# Fitting a helical minibinder to a putative quinol monooxygenase

The site on this target, a putative quinol monooxygenase from Bacteroidota, poses a problem of mixed chemistry. Nonpolar side chains and a glycine-proline loop lie among polar residues, carboxylates and backbone groups. A binder has to cover the greasy patches while leaving the polar groups with partners or with access to water.

The target sequence, which may be one domain of the protein: MNINLTAIIKSTEGNSDAMKALLLELLADSRKESACIQYDLHQDRENRNVFLFHEIWENQEGLDLHNSQPHIARFVSESVHIIDGPVIIHNTEKLA

The starting design, a 71-residue minibinder: MSKKEKKERRKELLEILKELLEMLEEGKDPEVEKAFEEVWKELTKAIKEDGDEEEEEAFKEIIYLWIILQR

The predicted pose of the binder on its target:
């Protein structure tokens, strides 16, 4: 069964453009993974510091492999000073 | 706060984050998650102000483990 995630990332004030660039890099690398079915980035229209990934992974094994990729560690390293709080991730059941 | 006191506080905050993360590994708890976020924000400010490389690397590892735990 596919795994559906929504990840919410918030940048600190004044850093939304820098965060967007980092998230687009992460997106490009993540989409190269064979288990990645969907990896879409959205930015909130009202609070420009708020970003959302909508992800679909083929299975848990594929998601586990994704979590071990160097581009995840790189994102953490590069975003640590511009991220506003921890990433919030919802593992969801698709209802419709 | 003295340089020594600030370093001891950063060490304390790192330990608290590790303990909160261990608690979340045992089960989801909204109050523990809220505490994690609050300590995270205090530690981020403290590290940005006066943190050393070892402290920053420890914090990055905790952030990475948090992401893994949420998925």
């Amino acid at each position: 069964m596919n795994i559906n995630l929504t990840a919410i990332i918030k940048s600190t004030e004044g850093n939304s453009d820098a965060m967007k660039a980092l998230l687009l890099e992460l997106l490009a690398d993540s989409r190269k993974e064979s288990a990645c079915i969907q990896y879409d980035l959205h930015q909130d229209r009202e609070n420009r510091n708020v970003f959302l990934f909508h992800e679909i992974w083929e299975n848990q094994e594929g998601l586990d492999l994704h979590n071990s990729q160097p581009h995840i560690a790189r994102f953490v390293s590069e975003s640590v000073h511009i991220i506003d709080g921890p990433v919030i991730i919802h593992n969801t059941e698709k209802l419709a | 706060m003295s340089k020594k006191e600030k370093k001891e506080r950063r060490k304390e905050l790192l330990e608290i984050l590790k303990e909160l993360l261990e608690m979340l590994e045992e089960g989801k708890d909204p109050e523990v998650e809220k505490a994690f976020e609050e300590v995270w924000k205090e530690l981020t400010k403290a590290i940005k102000e006066d943190g050393d490389e070892e402290e920053e690397e420890a914090f990055k590892e905790i952030i990475y483990l948090w992401i893994i735990l949420q998925r």

Every structure and binding effect described here comes from computation, not experiment.

In the starting model, the binder's helix 2 lies against the target's loop from Asp84 to Pro86. Helix 3 runs along the target's helical residues from Asn67 to Val80, and the binder's terminal Arg71 reaches the target's strands. Each candidate carries one swap in the binder and is compared with the parent, the best design up to that point.

## The outer end of helix 3

The first candidate changes Tyr64 to Met, and predicted binding is essentially unchanged. The tyrosine hydrogen-bonds to the backbone of target Asn67 and rests against target Ile72. Methionine gives up the bond, keeps Ile72 and reaches Val76, while binder Lys60 and Ile67 lose their contacts with target Val80 and Val87, respectively. Gains and losses may cancel, and the parent stays.

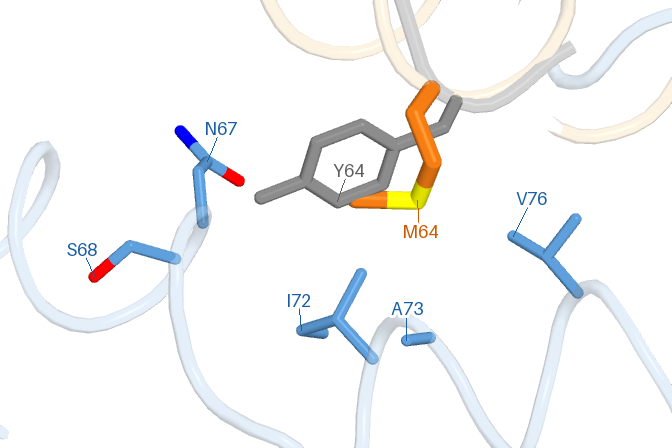
Tyr64 to Met near target Asn67, Ile72 and Val76, with the old side chain gray, the new one orange and target residues blue. Only one of the repeated predictions is pictured each time, with dashes for its possible hydrogen bonds; the description keeps to bonds found in a majority of the models.

Swapping Trp66 to Ile makes predicted binding weaker. The tryptophan covers target Pro86 and hydrogen-bonds to the backbone of Val87; isoleucine keeps only the proline contact. Binder Gln70 gains bonds to the target backbone, but Glu37 leaves Pro86 and Lys41 loses its salt bridge to target Asp84. Aromatic rings stack well on proline, so a small branched side chain may be a poorer cover. The swap is dropped.

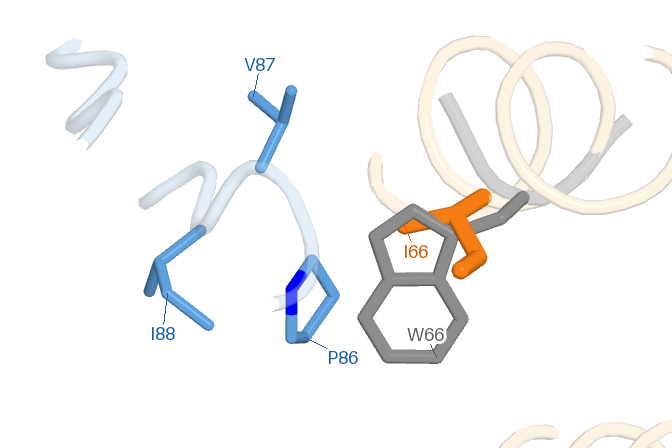
Trp66 to Ile beside target Pro86, Val87 and Ile88.

With Tyr64 to Leu, predicted binding stays about level. Leucine cannot make the bond to target Asn67, but it touches Ile72, Ala73 and Val76 on the target's helix. The same neighboring contacts lapse as with methionine. Nonpolar contact seems an even trade for the tyrosine's, so the parent is retained.

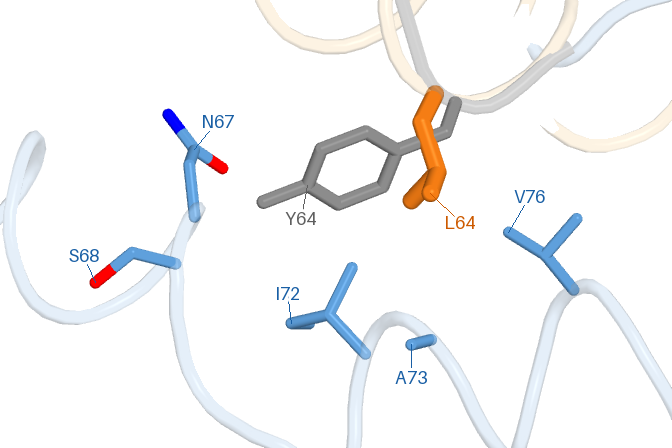
Tyr64 to Leu among target Asn67, Ile72, Ala73 and Val76.

Tyr64 to Gln also leaves predicted binding much as it was. Glutamine makes the opposite trade, preserving the backbone bond to target Asn67 while exchanging Ile72 for Ala73. Since aromatic, aliphatic and polar side chains fare alike, position 64 appears tolerant. The tyrosine remains.

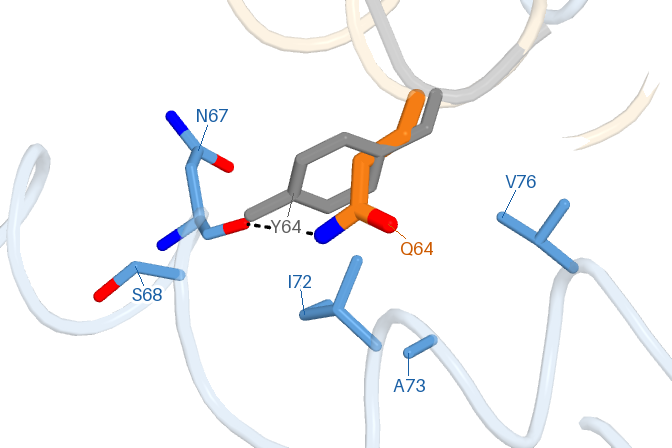
Tyr64 to Gln near target Asn67, Ile72 and Ala73.

## Charged side chains across the binder

Predicted binding is reduced when the next candidate changes Lys60 to Arg. The lysine lies across target Val76, Ser77 and Val80 and hydrogen-bonds to Ser77. Arginine touches the same residues without that bond, and binder Ile67 loses target Val87. The charge is the same, so the likely difference is how well the tip of the side chain meets the serine. Lysine is kept.

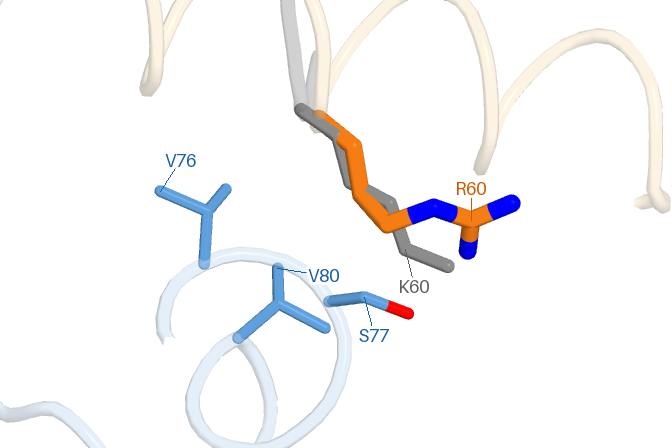
Lys60 to Arg against target Val76, Ser77 and Val80.

Glu37 to Arg, on helix 2, has no appreciable effect on predicted binding. Both side chains touch target Pro86, though binder Ile67 again loses target Val87. The proline contact probably uses the carbon stem of the side chain, which would explain why reversing the charge matters little. The swap is not adopted.

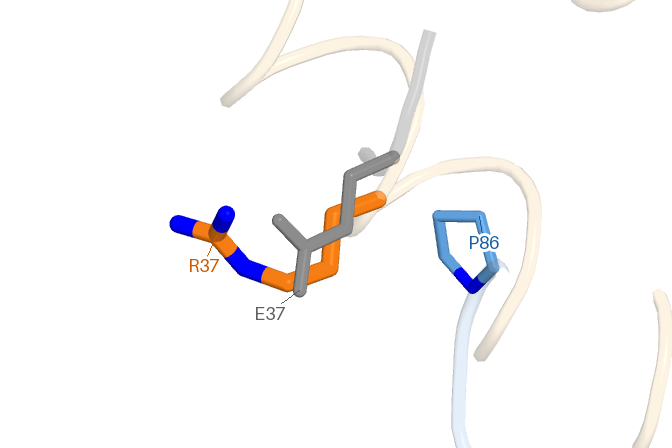
Glu37 to Arg next to target Pro86.

Changing Glu15 to Lys, on helix 1, makes predicted binding stronger. Neither residue has a steady contact with the target. Elsewhere, binder Lys48 now touches target His81, Gln70 bonds to the backbone of target Val87 and touches Ile88, and binder Ile67 loses Val87. No direct contact explains the gain; a shift in the binder's helices or a long-range attraction to this acidic target is possible. This candidate becomes the parent.

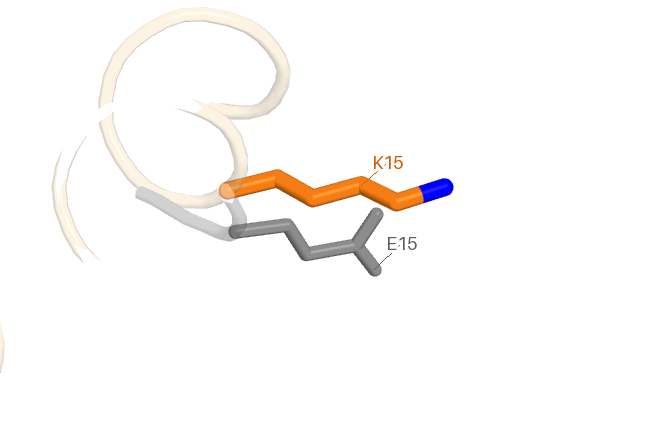
Glu15 to Lys, with no target residue close enough to be drawn.

## The binder's C-terminal end and the glycine-proline loop

Replacing the terminal residue, Arg71 to Trp, reduces predicted binding. The arginine forms a salt bridge with target Glu55, hydrogen-bonds to His66 and Asn67, and lies against Leu5, Leu63 and Ile89. Tryptophan retains only Leu63 and Ile89, and binder Ile68 and Gln70 lose contacts too. A rigid, neutral ring seems ill suited to this partly polar spot, and arginine stays.

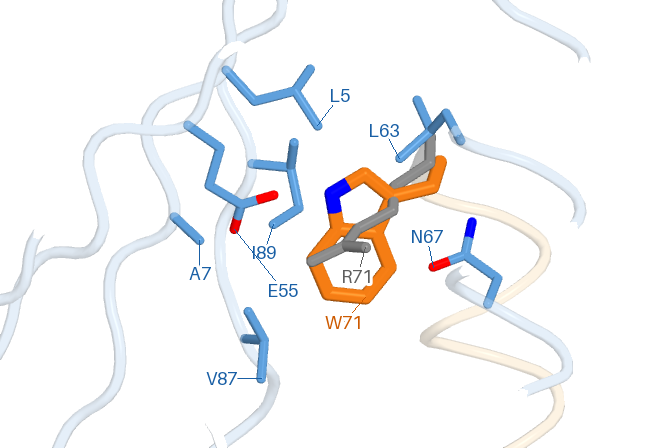
Arg71 to Trp among target Leu5, Glu55, Leu63, Asn67 and Ile89.

For Trp40 to Phe, predicted binding is improved. Both rings lie against target Ile83, Gly85 and Pro86, and with phenylalanine in place binder Ile67 regains target Val87. Glycine has no side chain, so a flat ring can approach the backbone closely here. The smaller ring may cover the same loop while letting helix 3 settle better. Phe40 joins Lys15 in the new parent.

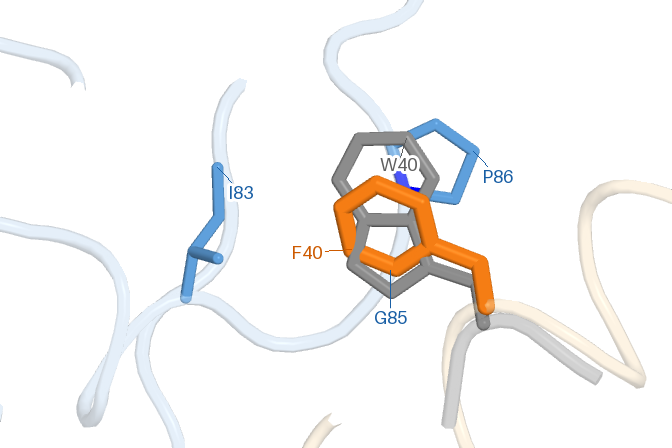
Trp40 to Phe over target Ile83, Gly85 and Pro86.

The next candidate trims Ile68 to Val, with no real change in predicted binding. Isoleucine leans on target Asn67, which the shorter valine only grazes. A hydrocarbon gains little from touching a polar amide, so this contact is probably worth little. The parent is unaltered.

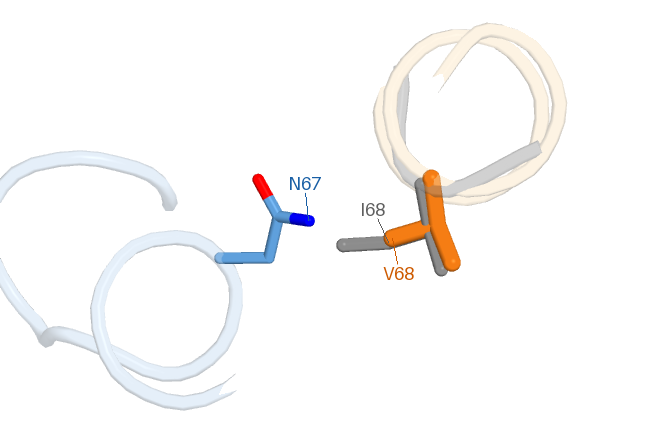
Ile68 to Val beside target Asn67.

## Along helix 3 and its tail

Glu56 to Gln gives weaker predicted binding. The glutamate touches target Val80 and His81 and hydrogen-bonds to the histidine. Glutamine still touches His81 but loses both the bond and Val80. The two side chains are nearly the same shape, which suggests that the charged carboxylate is the better partner for histidine. Glu56 is retained.

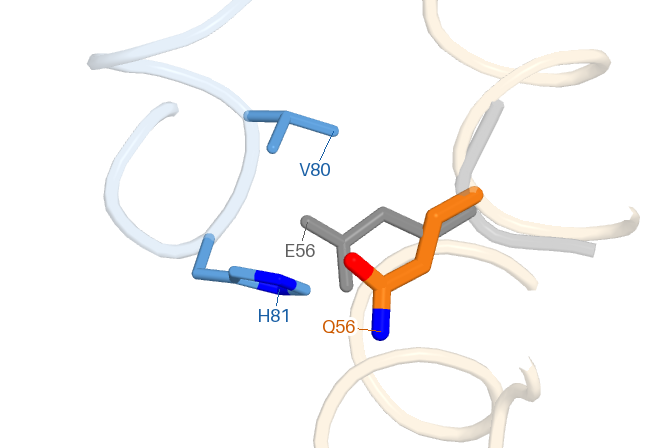
Glu56 to Gln near target Val80 and His81.

When the swap is Arg71 to Lys, predicted binding holds about steady. The arginine's salt bridge, hydrogen bonds and nonpolar contacts all disappear, leaving a backbone hydrogen bond to target Asn91. The contacts do not explain why this costs so little, and they warn against blaming the tryptophan result on the lost salt bridge alone. A flexible, positive side chain may be enough. The parent keeps arginine.

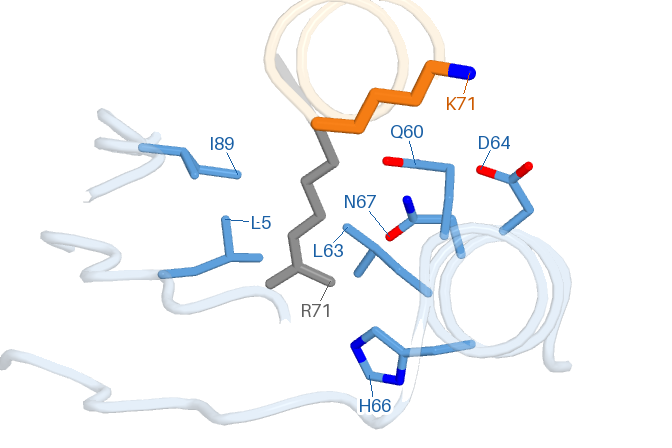
Arg71 to Lys near target Leu5, Leu63, His66, Asn67 and Ile89.

Predicted binding falls with Gln70 to Leu. Both residues touch target Ile89, so this comparison shows no lost contact to account for it. In some other models, however, the glutamine hydrogen-bonds to the target backbone at Val87 or Ile89. Leucine's side chain cannot do that, and it may cover backbone groups without satisfying them. The swap is discarded.

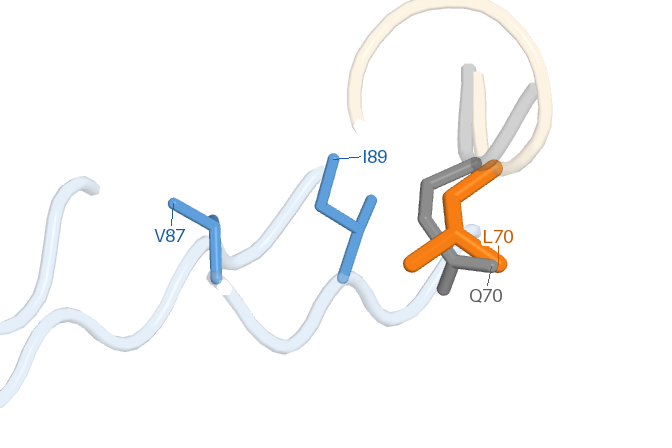
Gln70 to Leu alongside target Val87 and Ile89.

The candidate carrying Lys60 to Tyr has reduced predicted binding. Tyrosine touches target Val76, Ser77 and Val80 but, like arginine, makes no bond to the serine. Binder Glu56 and Ile63 both lose target Val80, and binder Tyr64 shifts from target Ile72 toward Asn67. Together, the swaps at position 60 suggest that the site favors a slender side chain able to bond to Ser77. Lys60 stays.

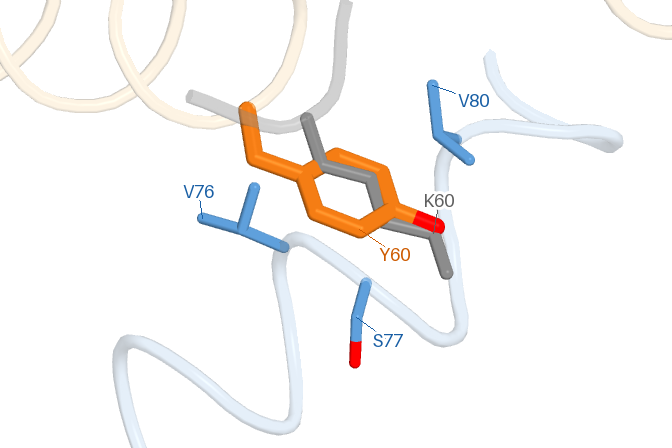
Lys60 to Tyr against target Val76, Ser77 and Val80.

Ile63 to Leu only moves a methyl branch, and predicted binding is weaker. Isoleucine sits against target Val76 and Val80, whereas leucine keeps Val76 and trades Val80 for Pro86. Binder Glu56 also loses Val80, and Lys60 loses Val76. With size and hydrophobicity matched, shape is the probable cause, and the parent keeps isoleucine.

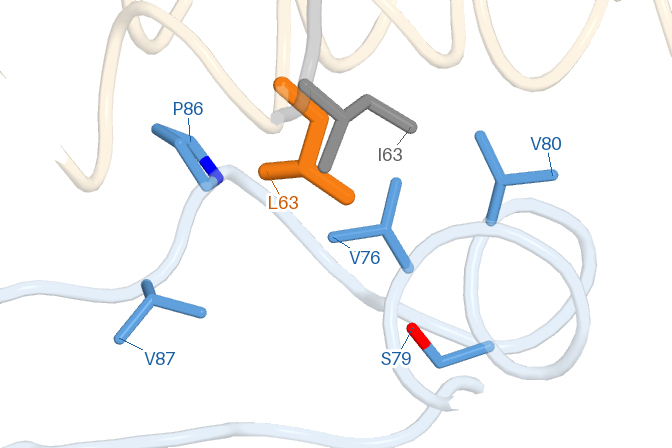
Ile63 to Leu among target Val76, Val80 and Pro86.

## Around the target's loop and Asn67

Swapping Lys41 to Tyr lowers predicted binding. Both side chains lie against target Asp84 and Gly85, and tyrosine even adds a hydrogen bond to the Asp84 backbone, so the contacts alone do not explain the loss. A plausible cause is the removal of positive charge beside the aspartate, with which the lysine forms a salt bridge in the starting model. The swap is not carried forward.

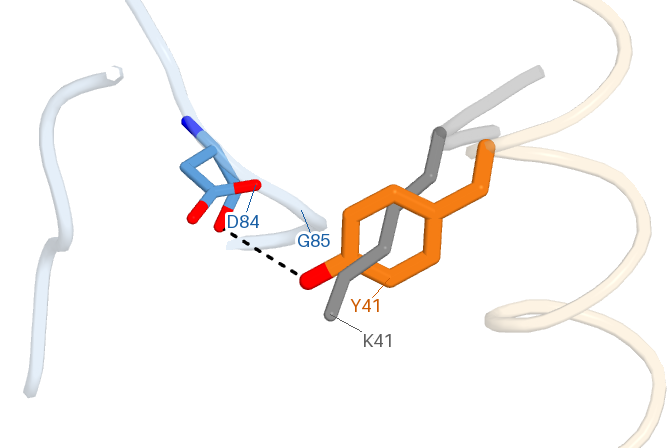
Lys41 to Tyr beside target Asp84 and Gly85.

Enlarging Phe36 to Trp leaves predicted binding about the same. Either ring touches target Pro86, and the larger one finds no new partner. There seems to be room for the extra bulk but no reward for it, so phenylalanine remains.

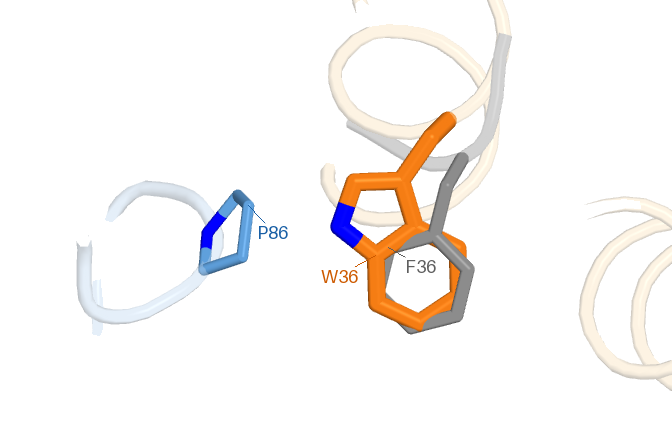
Phe36 to Trp next to target Pro86.

With Trp66 to Tyr, predicted binding is stronger. Tyrosine keeps the contact with target Pro86 and gives up the backbone bond to Val87. Isoleucine did the same with the opposite result, so that bond cannot be the deciding factor, and the contacts do not explain the gain. One inference is that the proline favors an aromatic face and the smaller ring fits better. This candidate becomes the parent.

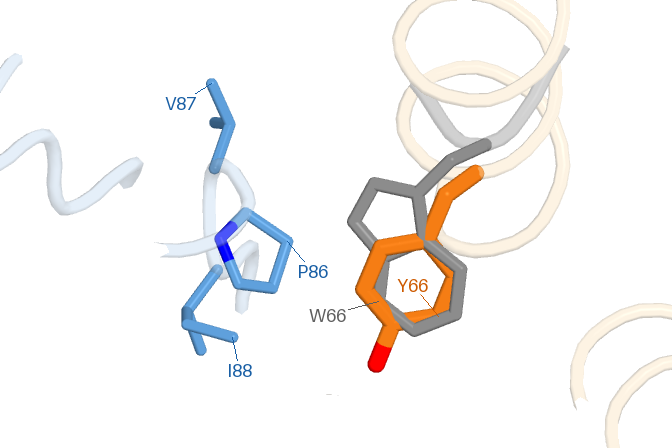
Trp66 to Tyr beside target Pro86, Val87 and Ile88.

Ile68 to Ala makes little difference to predicted binding. Alanine hardly reaches target Asn67, while binder Arg71 gains a close contact with that residue. As with valine, the isoleucine's bulk appears dispensable. The swap is not taken up.

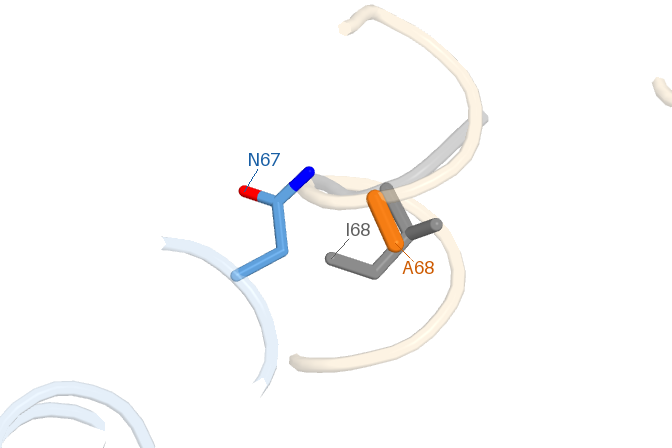
Ile68 to Ala beside target Asn67.

## The assembled interface

The best design overall combines Glu15 to Lys, Trp40 to Phe and Trp66 to Tyr. Its predicted binding is far stronger than that of the starting design, and its interface is modelled with confidence.

Its sequence: MSKKEKKERRKELLKILKELLEMLEEGKDPEVEKAFEEVFKELTKAIKEDGDEEEEEAFKEIIYLYIILQR

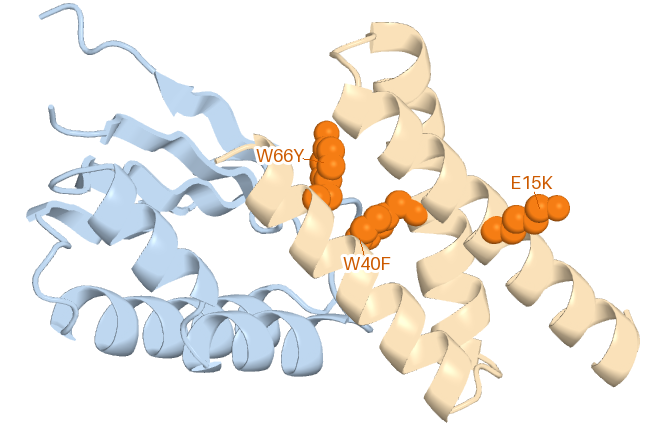
The whole final complex, with the target pale blue, the binder pale orange and the side chains that differ from the start shown as orange spheres.

## What this target wants from a binder

The predictions favor aromatic rings of moderate size over the target's glycine-proline loop. Phenylalanine at binder position 40 and tyrosine at 66 each do better than tryptophan, while isoleucine at 66 does worse. Against target Val76 and Val80, they favor the shape of binder Ile63 over leucine. Binder Phe59 and Ile67 add nonpolar contacts, though neither is varied here.

Around these patches, the models prefer specific polar partners: binder Lys41 beside target Asp84, Glu56 at target His81, Lys60 at target Ser77, and Gln70 along the target backbone at Val87 and Ile89. Binder position 71 accepts either arginine or lysine. Lys15 is also favored, for reasons that remain uncertain. Binder positions 36, 37, 64 and 68 tolerate the alternatives tried.

The predictions argue against aromatic rings in place of the binder's positive residues at 41, 60 and 71, and against leucine at 70. They also discourage assuming that a similar side chain is a safe one, since glutamine at 56, arginine at 60 and leucine at 63 each reduce predicted binding.